Engineer: A phenylalanine on a helix, amid leucine and isoleucine side chains, marks our site on LpqN, a lipoprotein from Mycobacteriaceae.

The target sequence is: MLMAARVALLLTASALTVSCTRYVDAVPVASQELLTAGAFTSEADCTPVDAPLTDIEPVDDGEPILRIPQPDGWDRYTEMDSDLFRFTMTSIDLASDNFAPTVVVTLESKSGKEDPTVVFESQRESLEIGFGATDLVVTEQLHCGLPAELIEYTTPPIGAVGALPARVLIAVMHTDDRTYAVTVTSQTDDPRNPQYESDTDQIIGGFQILPPEAG

The starting 69-residue minibinder is: MFEKLREAIKKMSPEEIELIRRALTRILTNLSPFIFQKLKNGDEEAKEILEEFKEFIGEAPELIERLRR

This is the structural model for those sequences.
């Protein structure tokens, strides 16, 4: 496993450098009047779920408020935490000696109000071209009233680690002069497990992304 | 583990560096179910790999800012 992670990194970096040049010139037609990300969303726009909500601590002032449904049987892990990786939990009930289903939350930002469609295209490109995911199925939706995509995909095989089914929710929020992208990724080696499906439907469906508190 | 990549990305545009950073983010996310089980068992190599990924991924935003000057 650990040797596979190092080998996969080297192979992926090589593939990424070869494929990057073809996508630099994509320029979407932006309409700020048609694309609003987050100024008017509230908790009422989020989907309620039965699992209790856990607050995800912000790193900087002005970040979106993030809350994640945490069903029984999912443990918080902090070893991956960073400015990018804001929350990780694993299913202790579905774990085996070598694998536990995991949910990972990232938060990225950049200055300016970037068109959400540009953000989604960049995320899909990194997933398909950069990472090597296949069988992408994209569902455009609103999440907490925000523009979002739910992407189901198959991971590439990485060394001895076989291809796995995964899905990611990507949501975009504008604050004053910043664009935030939140991702919530889940994956499993047993996609038909009813408990996994039920748990991750709650986690992803009930994930909350809300405007920062009025200051 | 990332030395050659650090040299290569110095010649890339900010957009290309961002693509690489996100790809590495997806790789680490994909490996997390395996890494965390090994961490539970005290595997030091798993711990080293996790920290190397986090360090490199965290360096990319700083590099992008420097290239935009």
């Amino acid at each position: 496993m650990l040797m596979a992670a190092r080998v996969a990194l080297l192979l992926t970096a090589s593939a990424l450098t070869v494929s990057c040049t073809r996508y630099v010139d994509a320029v979407p037609v932006a309409s700020q009047e048609l694309l609003t990300a987050g100024a008017f969303t509230s908790e009422a726009d989020c989907t309620p779920v039965d699992a209790p909500l856990t607050d995800i601590e912000p790193v900087d002032d002005g970040e979106p408020i993030l809350r994640i449904p945490q069903p029984d049987g999912w443990d918080r892990y902090t070893e991956m935490d960073s400015d990018l990786f804001r929350f990780t939990m694993t299913s202790i009930d579905l774990a085996s000696d070598n694998f536990a289903p995991t949910v990972v939350v990232t938060l990225e930002s950049k200055s300016g109000k970037e068109d959400p469609t540009v953000v989604f295209e960049s995320q899909r490109e990194s997933l398909e071209i950069g990472f090597g995911a296949t069988d992408l199925v994209v569902t455009e939706q609103l999440h907490c009233g925000l523009p979002a995509e739910l992407i189901e995909y198959t991971t590439p095989p990485i060394g001895a680690v076989g291809a796995l089914p995964a899905r990611v929710l990507i949501a975009v929020m504008h604050t004053d002069d910043r664009t935030y992208a939140v991702t919530v990724t889940s994956q499993t080696d047993d996609p038909r497990n009813p408990q996994y499906e039920s748990d991750t439907d709650q986690i992803i469906g009930g994930f909350q992304i809300l405007p920062p508190e009025a200051g | 583990m990332f030395e050659k990549l650090r040299e290569a990305i110095k010649k890339m545009s900010p957009e290309e560096i961002e693509l690489i950073r996100r790809a590495l983010t997806r790789i680490l996310t994909n490996l997390s179910p395996f890494i965390f089980q090994k961490l539970k068992n005290g595997d030091e190599e798993a711990k080293e790999i996790l920290e190397e990924f986090k360090e490199f991924i965290g360096e990319a935003p700083e590099l992008i800012e420097r290239l935009r000057r």

Analyst: That is target F131, and the site also spans neighboring strands and loops. The binder meets it mainly through helix 2, with help from helix 3. All structures and outcomes here are computed, not measured. Each step puts substitutions into the template, the best design so far.

Engineer: What does L19I/P33N/F36L/K40Q do?

Analyst: It is predicted to bind worse. In helix 2, the smaller L36 keeps target Y77 and M80 but no longer reaches T88, T90 or T102. Binder N33 hydrogen-bonds to target T102 but lacks proline's backbone bond with A100, and the pose shifts.

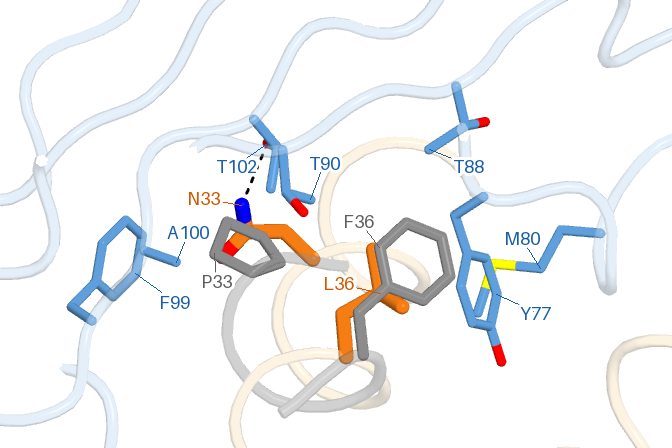
F36L and P33N near target Y77, M80, A100 and T102, with old side chains gray, new ones orange and target residues blue. Each close-up shows one of several predicted models, with close polar atoms joined by dashes; the text goes by what most predictions agree on, which may be fewer bonds.

Engineer: And E16I/R22V/F36R/K40A?

Analyst: This comes out far behind in the prediction. Binder V22 cannot make arginine's salt bridge to target E108. Binder R36 loses target M80, T88 and T102, perhaps because a charge suits that largely nonpolar patch poorly.

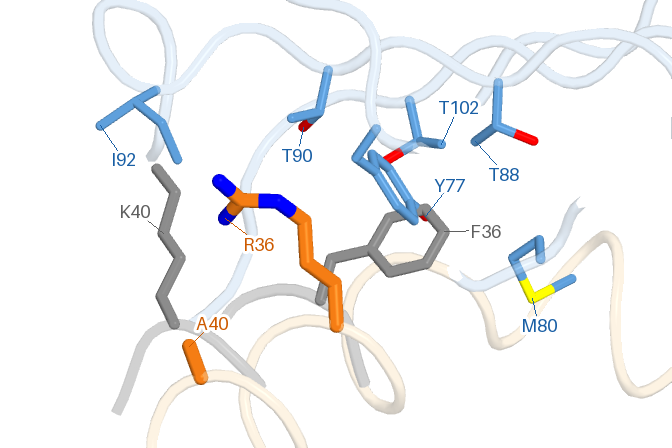
F36R and K40A near target Y77, M80 and T90.

Engineer: How about T29A/F34E/A46V/I49A?

Analyst: The calculation strongly disfavors it. Binder A29 loses target T185 and the backbone hydrogen bond to Q187. Binder E34 gives up phenylalanine's packing against target F99, V161 and L164, hydrophobic partners with little to offer a carboxylate.

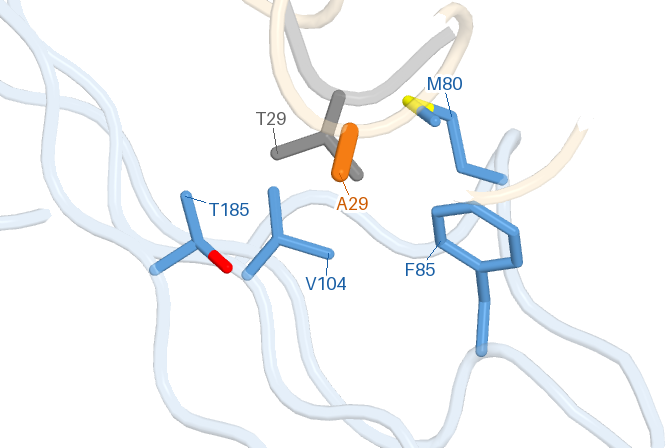
T29A near target F85, V104 and T185.

Engineer: What happens with R22I/A23G/L50Y/K54L?

Analyst: It is expected to be a stronger binder and becomes the template. Binder I22 trades the salt bridge for packing along target S122, Q123 and S126. The backbone of binder G23 hydrogen-bonds to target S126, possibly because removing a methyl allows a closer approach. In helix 3, Y50 bonds to the backbone of target M80, while L54 exchanges lysine's hydrogen bonds for contact with target S82 and F85. No substitution can be credited alone.

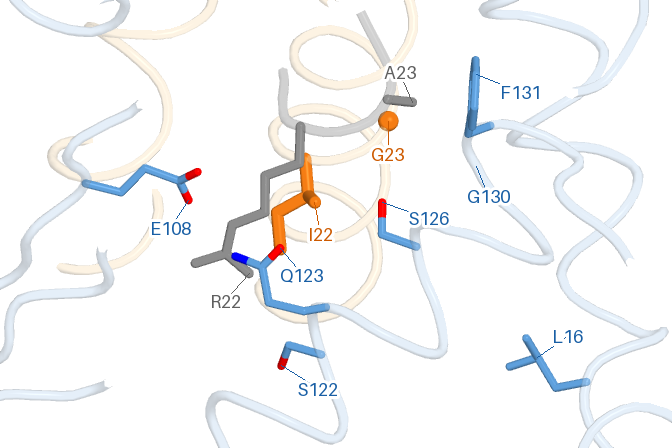
R22I and A23G near target E108, S122, Q123 and S126.

Engineer: Then L5M/F36L/L39I?

Analyst: These are predicted to improve binding, and all are carried forward. Binder F36 now lies against target Y77 and E79, whereas leucine fits against Y77, M80 and T88. Binder I39 keeps target E79 but releases M80, and M5 has no lasting contact. F36L also appears in the first step, so its value may depend on its neighbors.

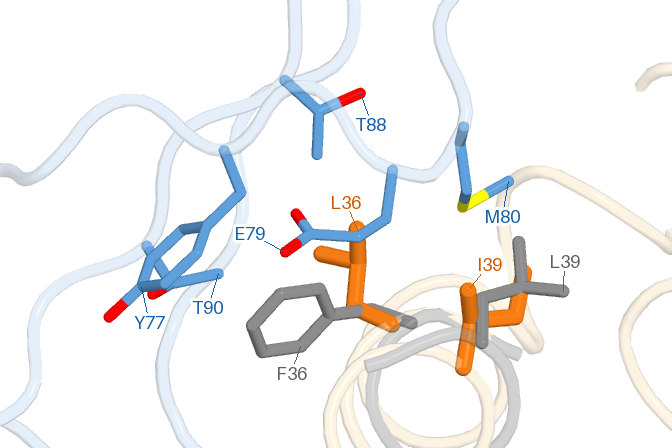
F36L and L39I near target Y77, E79, M80 and T88.

Engineer: What about I27K/N30M/L36F/Y50I?

Analyst: Predicted binding is much worse. The binder takes a different pose, with its K27 away from target F131 and I158 and its M30 making no hydrogen bonds to target Q187. Binder I50 lacks the hydroxyl to bond with target M80. Earlier templates tolerate F36, so the other substitutions are likelier causes.

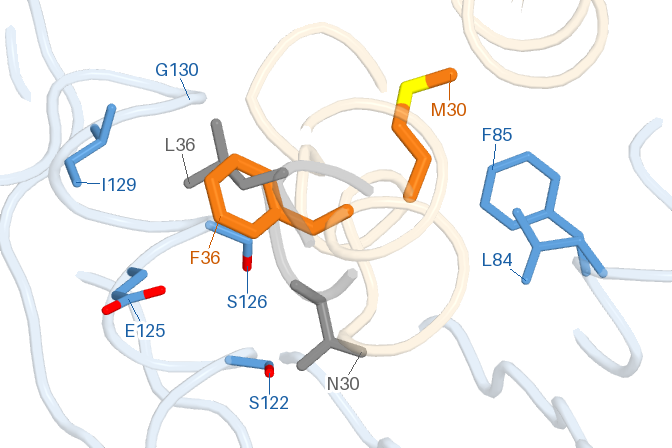
N30M and L36F with target E125, S126 and I129, the old binder overlaid on the new pose.

Engineer: And A8V/R26L/N30E/L36Y?

Analyst: Expect a much weaker binder, again in another pose. In the template, R26 lays its long chain against target L127 and F131 and hydrogen-bonds to T183 and T185. Leucine cannot supply that polar tip. Binder E30 bonds to target T185 instead of Q187.

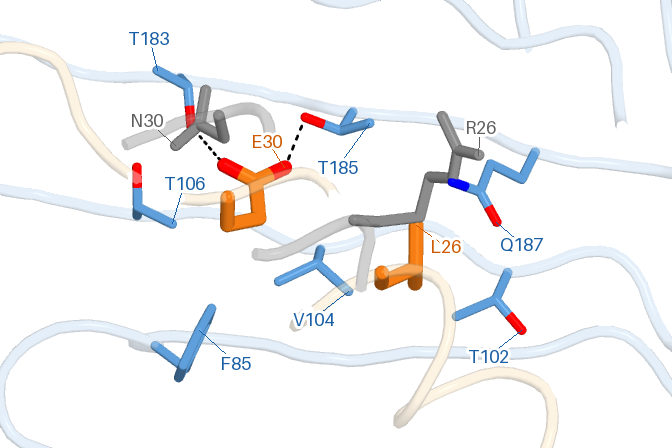
R26L and N30E with target T183, T185 and Q187, the old binder overlaid on the new pose.

Engineer: How does S13V/E18I/L54I fare?

Analyst: It falls far behind in the prediction, and the contacts do not explain why. Binder I54 still meets target S82 and F85, while V13 and I18 make little or no contact. Beta-branched side chains can strain helices, but that is conjecture here.

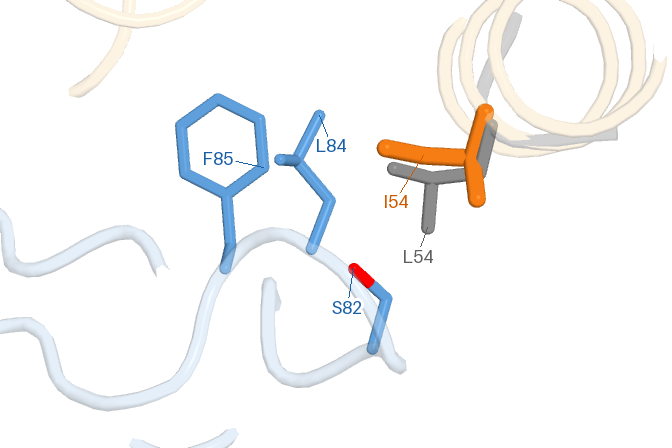
L54I near target S82, L84 and F85.

Engineer: What of R26Q/I27Y/T29A?

Analyst: It is heavily disfavored by the calculation, and no reliable pose emerges. All three sit in the middle of helix 2, where the template meets target F131, T183 and T185. Binder Q26, shorter than arginine and uncharged, may fail to span those residues.

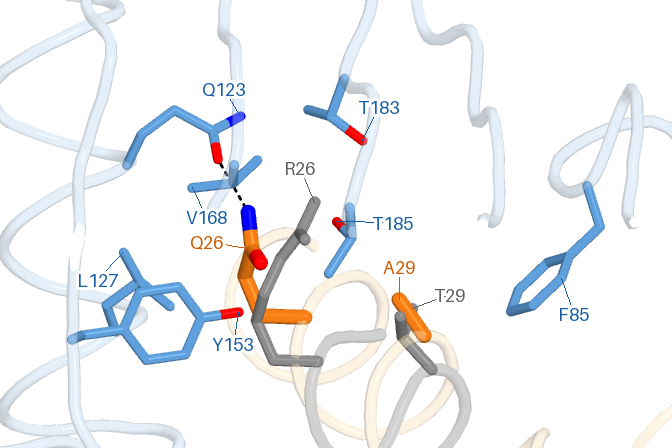
R26Q and T29A near target L127, T183 and T185.

Engineer: And I27Y/T29A/I49A?

Analyst: This is predicted to impair binding. Binder Y27 keeps target F131 and I158, but A29 moves from target V104 and T185 to F85. Position 49 has no steady contact either way. The loss is smaller than in the previous step, which suggests that keeping binder R26 matters.

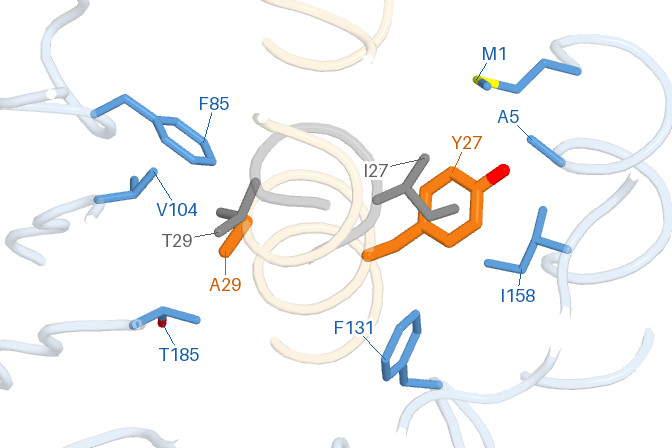
T29A and I27Y near target F85, V104, F131 and I158.

Engineer: What does L19Y/I22F/I27V give?

Analyst: A weaker binder is expected. Binder Y19 leaves target S126 for L11 and A15, F22 retains only target S122, and the shorter V27 loses target I158. The rings may be too bulky beside the target helix, since the pose shifts and binder R26 loses target F131 and T185.

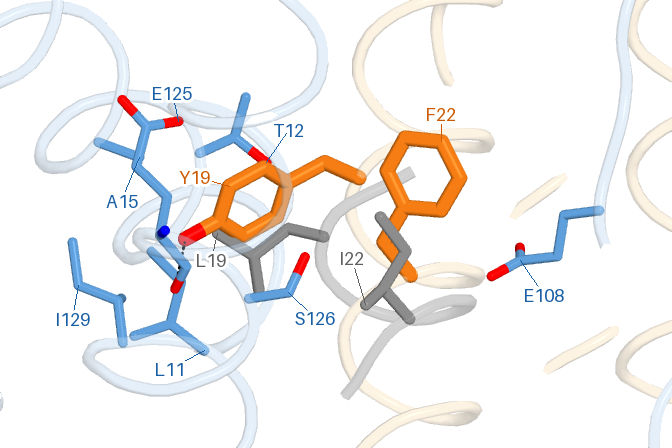
L19Y and I22F near target L11, A15 and S126.

Engineer: How about R21Q/I27E/L36M?

Analyst: The prediction puts it far behind, without a trustworthy pose. Binder Q21 lacks the charge for the salt bridge to target E108, and E27 puts a carboxylate where isoleucine meets target F131 and I158. Either could outweigh the conservative L36M.

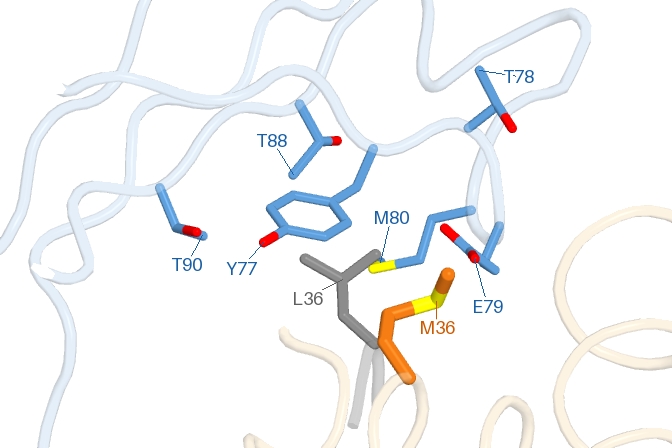
L36M near target Y77, M80 and T88, the variant overlaid on the earlier pose.

Engineer: And M12F/L19M/L31F?

Analyst: It is predicted to bind much worse, in a different pose. Binder M19 moves from target S126 to I92 and A100, F31 from target I158 to L84 and F85, and loop residue F12 from target R6 to Y77 and E79. The contacts do not reveal which substitution drives this.

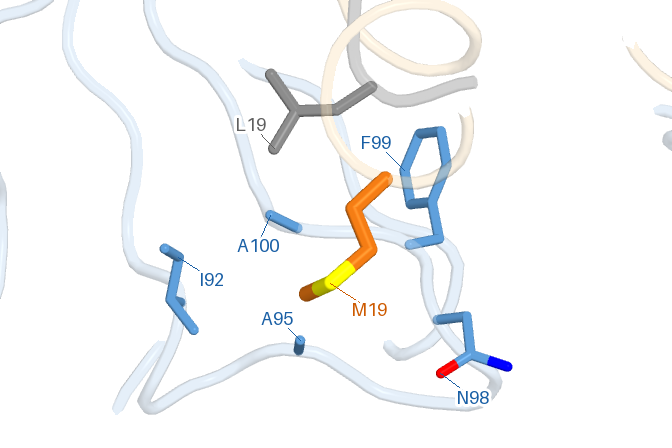
L19M with target I92 and A100, the old binder overlaid on the new pose.

Engineer: What happens with L28F/L31F/L36K/L54E?

Analyst: The calculation strongly disfavors this set and finds no dependable pose. The binder leucines being replaced cover target F85, I158, Y77 and M80. Adding bulk at 28 and 31 and charge at 36 and 54 plausibly spoils that nonpolar fit.

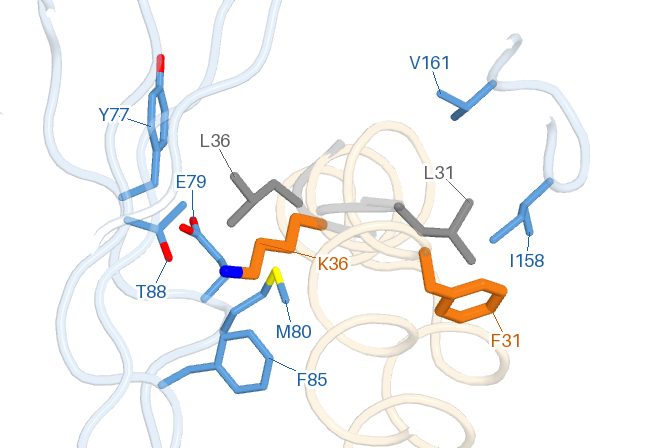
L36K and L31F near target Y77, M80 and I158, the variant overlaid on the earlier pose.

Engineer: Then K11A/E18Q/Y50W?

Analyst: It comes out behind in the prediction. Binder W50 keeps the bond to target M80 and adds F85, while A11 and Q18 contribute little contact. But the pose shifts, and binder R26 leaves target F131 and T185 for T106 and E108. The local gain may come at the center's expense.

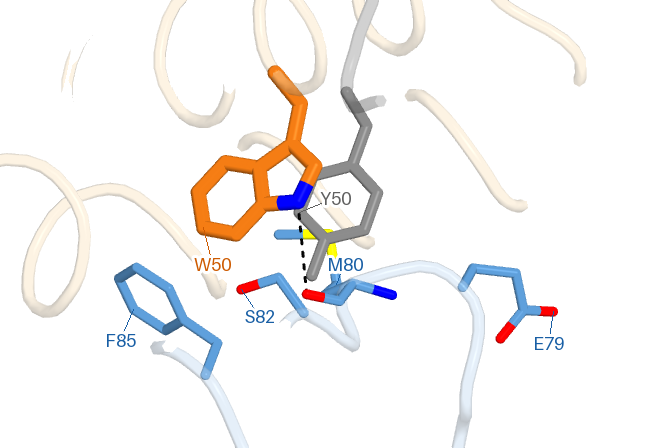
Y50W near target M80 and F85.

Engineer: What about E18D/L36Q/I39H/L54F?

Analyst: Binding is predicted to be badly impaired, and the placement is uncertain. Binder Q36 and H39 bring polar groups where aliphatic chains rest on target Y77, E79 and M80, which may weaken the packing. Binder F54 adds bulk where leucine meets target F85.

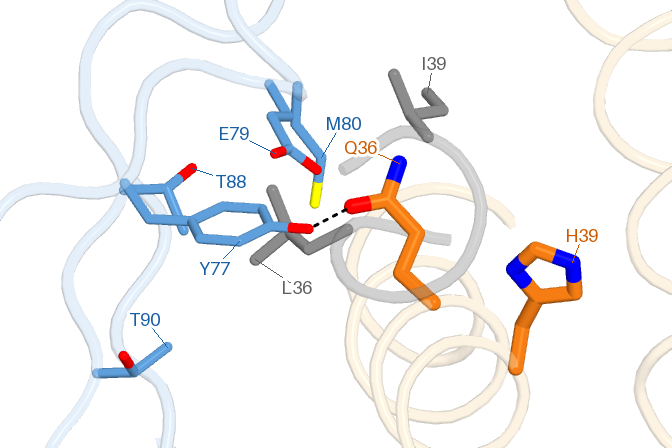
L36Q and I39H near target Y77, E79 and M80.

Engineer: And I27F/T29A/K40F?

Analyst: This is expected to be a far weaker binder. Binder F27 keeps target F131 but swaps I158 for L9 and T12, and F40 swaps target E79 for T90. As the pose shifts, binder A29 loses target V104, T185 and Q187. Every set containing T29A trails in the prediction, though none isolates it.

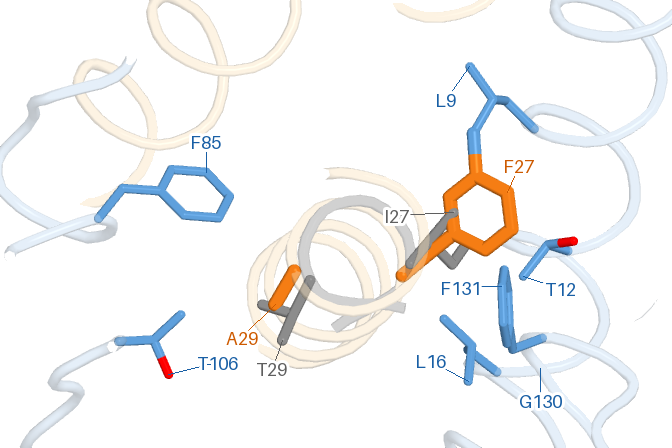
I27F and T29A with target L9, F85 and F131, the old binder overlaid on the new pose.

Engineer: How does L19S/R21N/L36Y/L54W do?

Analyst: It lands far behind in the prediction. Binder S19 loses target S126, and N21 loses the salt bridge to target E108. In a different pose, binder Y36 lies on target E125 and S126, and W54 on target F131, so those rings do not simply fill the leucines' old sites.

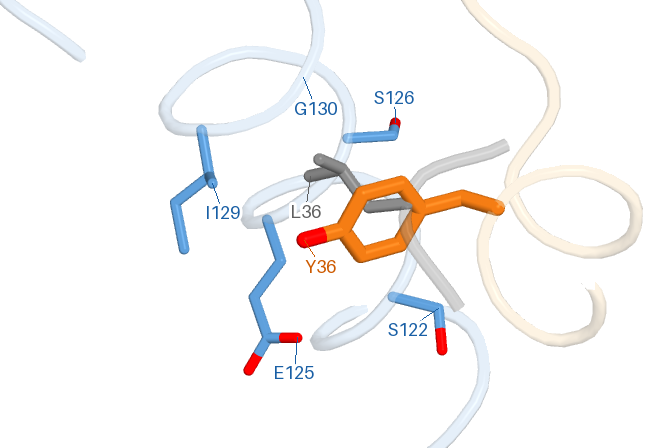
L36Y with target E125 and S126, the old binder overlaid on the new pose.

Engineer: Which design is best overall?

Analyst: The template carrying L5M/R22I/A23G/F36L/L39I/L50Y/K54L. It is predicted to bind far better than the start, with a confidently modelled interface.

Its sequence is: MFEKMREAIKKMSPEEIELIRIGLTRILTNLSPFILQKIKNGDEEAKEIYEEFLEFIGEAPELIERLRR

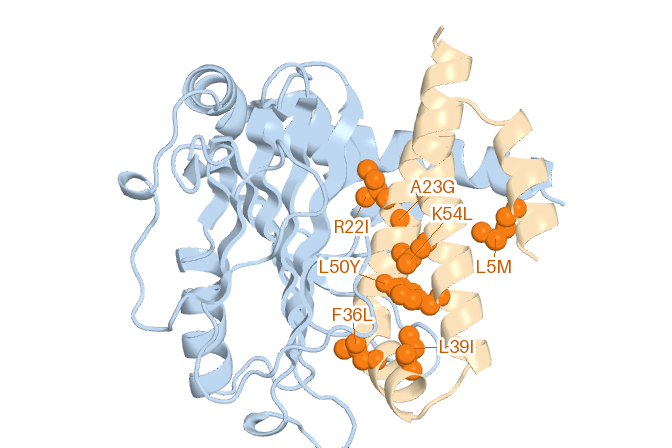
The final complex, with the target pale blue, the binder pale orange and side chains that differ from the start as orange spheres.

Engineer: So what does this target want from a binder?

Analyst: Substitutions come in groups, so single-position preferences are inferences. The predictions favor a helix centered on binder R26, T29 and N30, whose hydrogen bonds reach target T183, T185 and Q187. Around that polar center, they favor nonpolar binder side chains: I27 on target F131 and I158, L28 and L54 on target F85, L31 on target I158, F34 on target F99 and V161, and L36 on target Y77 and M80. Binder L19, I22 and G23 suit the target helix around S126, R21 pairs with target E108, and Y50 bonds to the backbone of target M80.

The predictions disfavor sets that shorten binder R26 or T29, put charge at 27, 34 or 36, or crowd 19, 22 or 31 with rings. They favor keeping the central hydrogen bonds over adding contacts at the edge.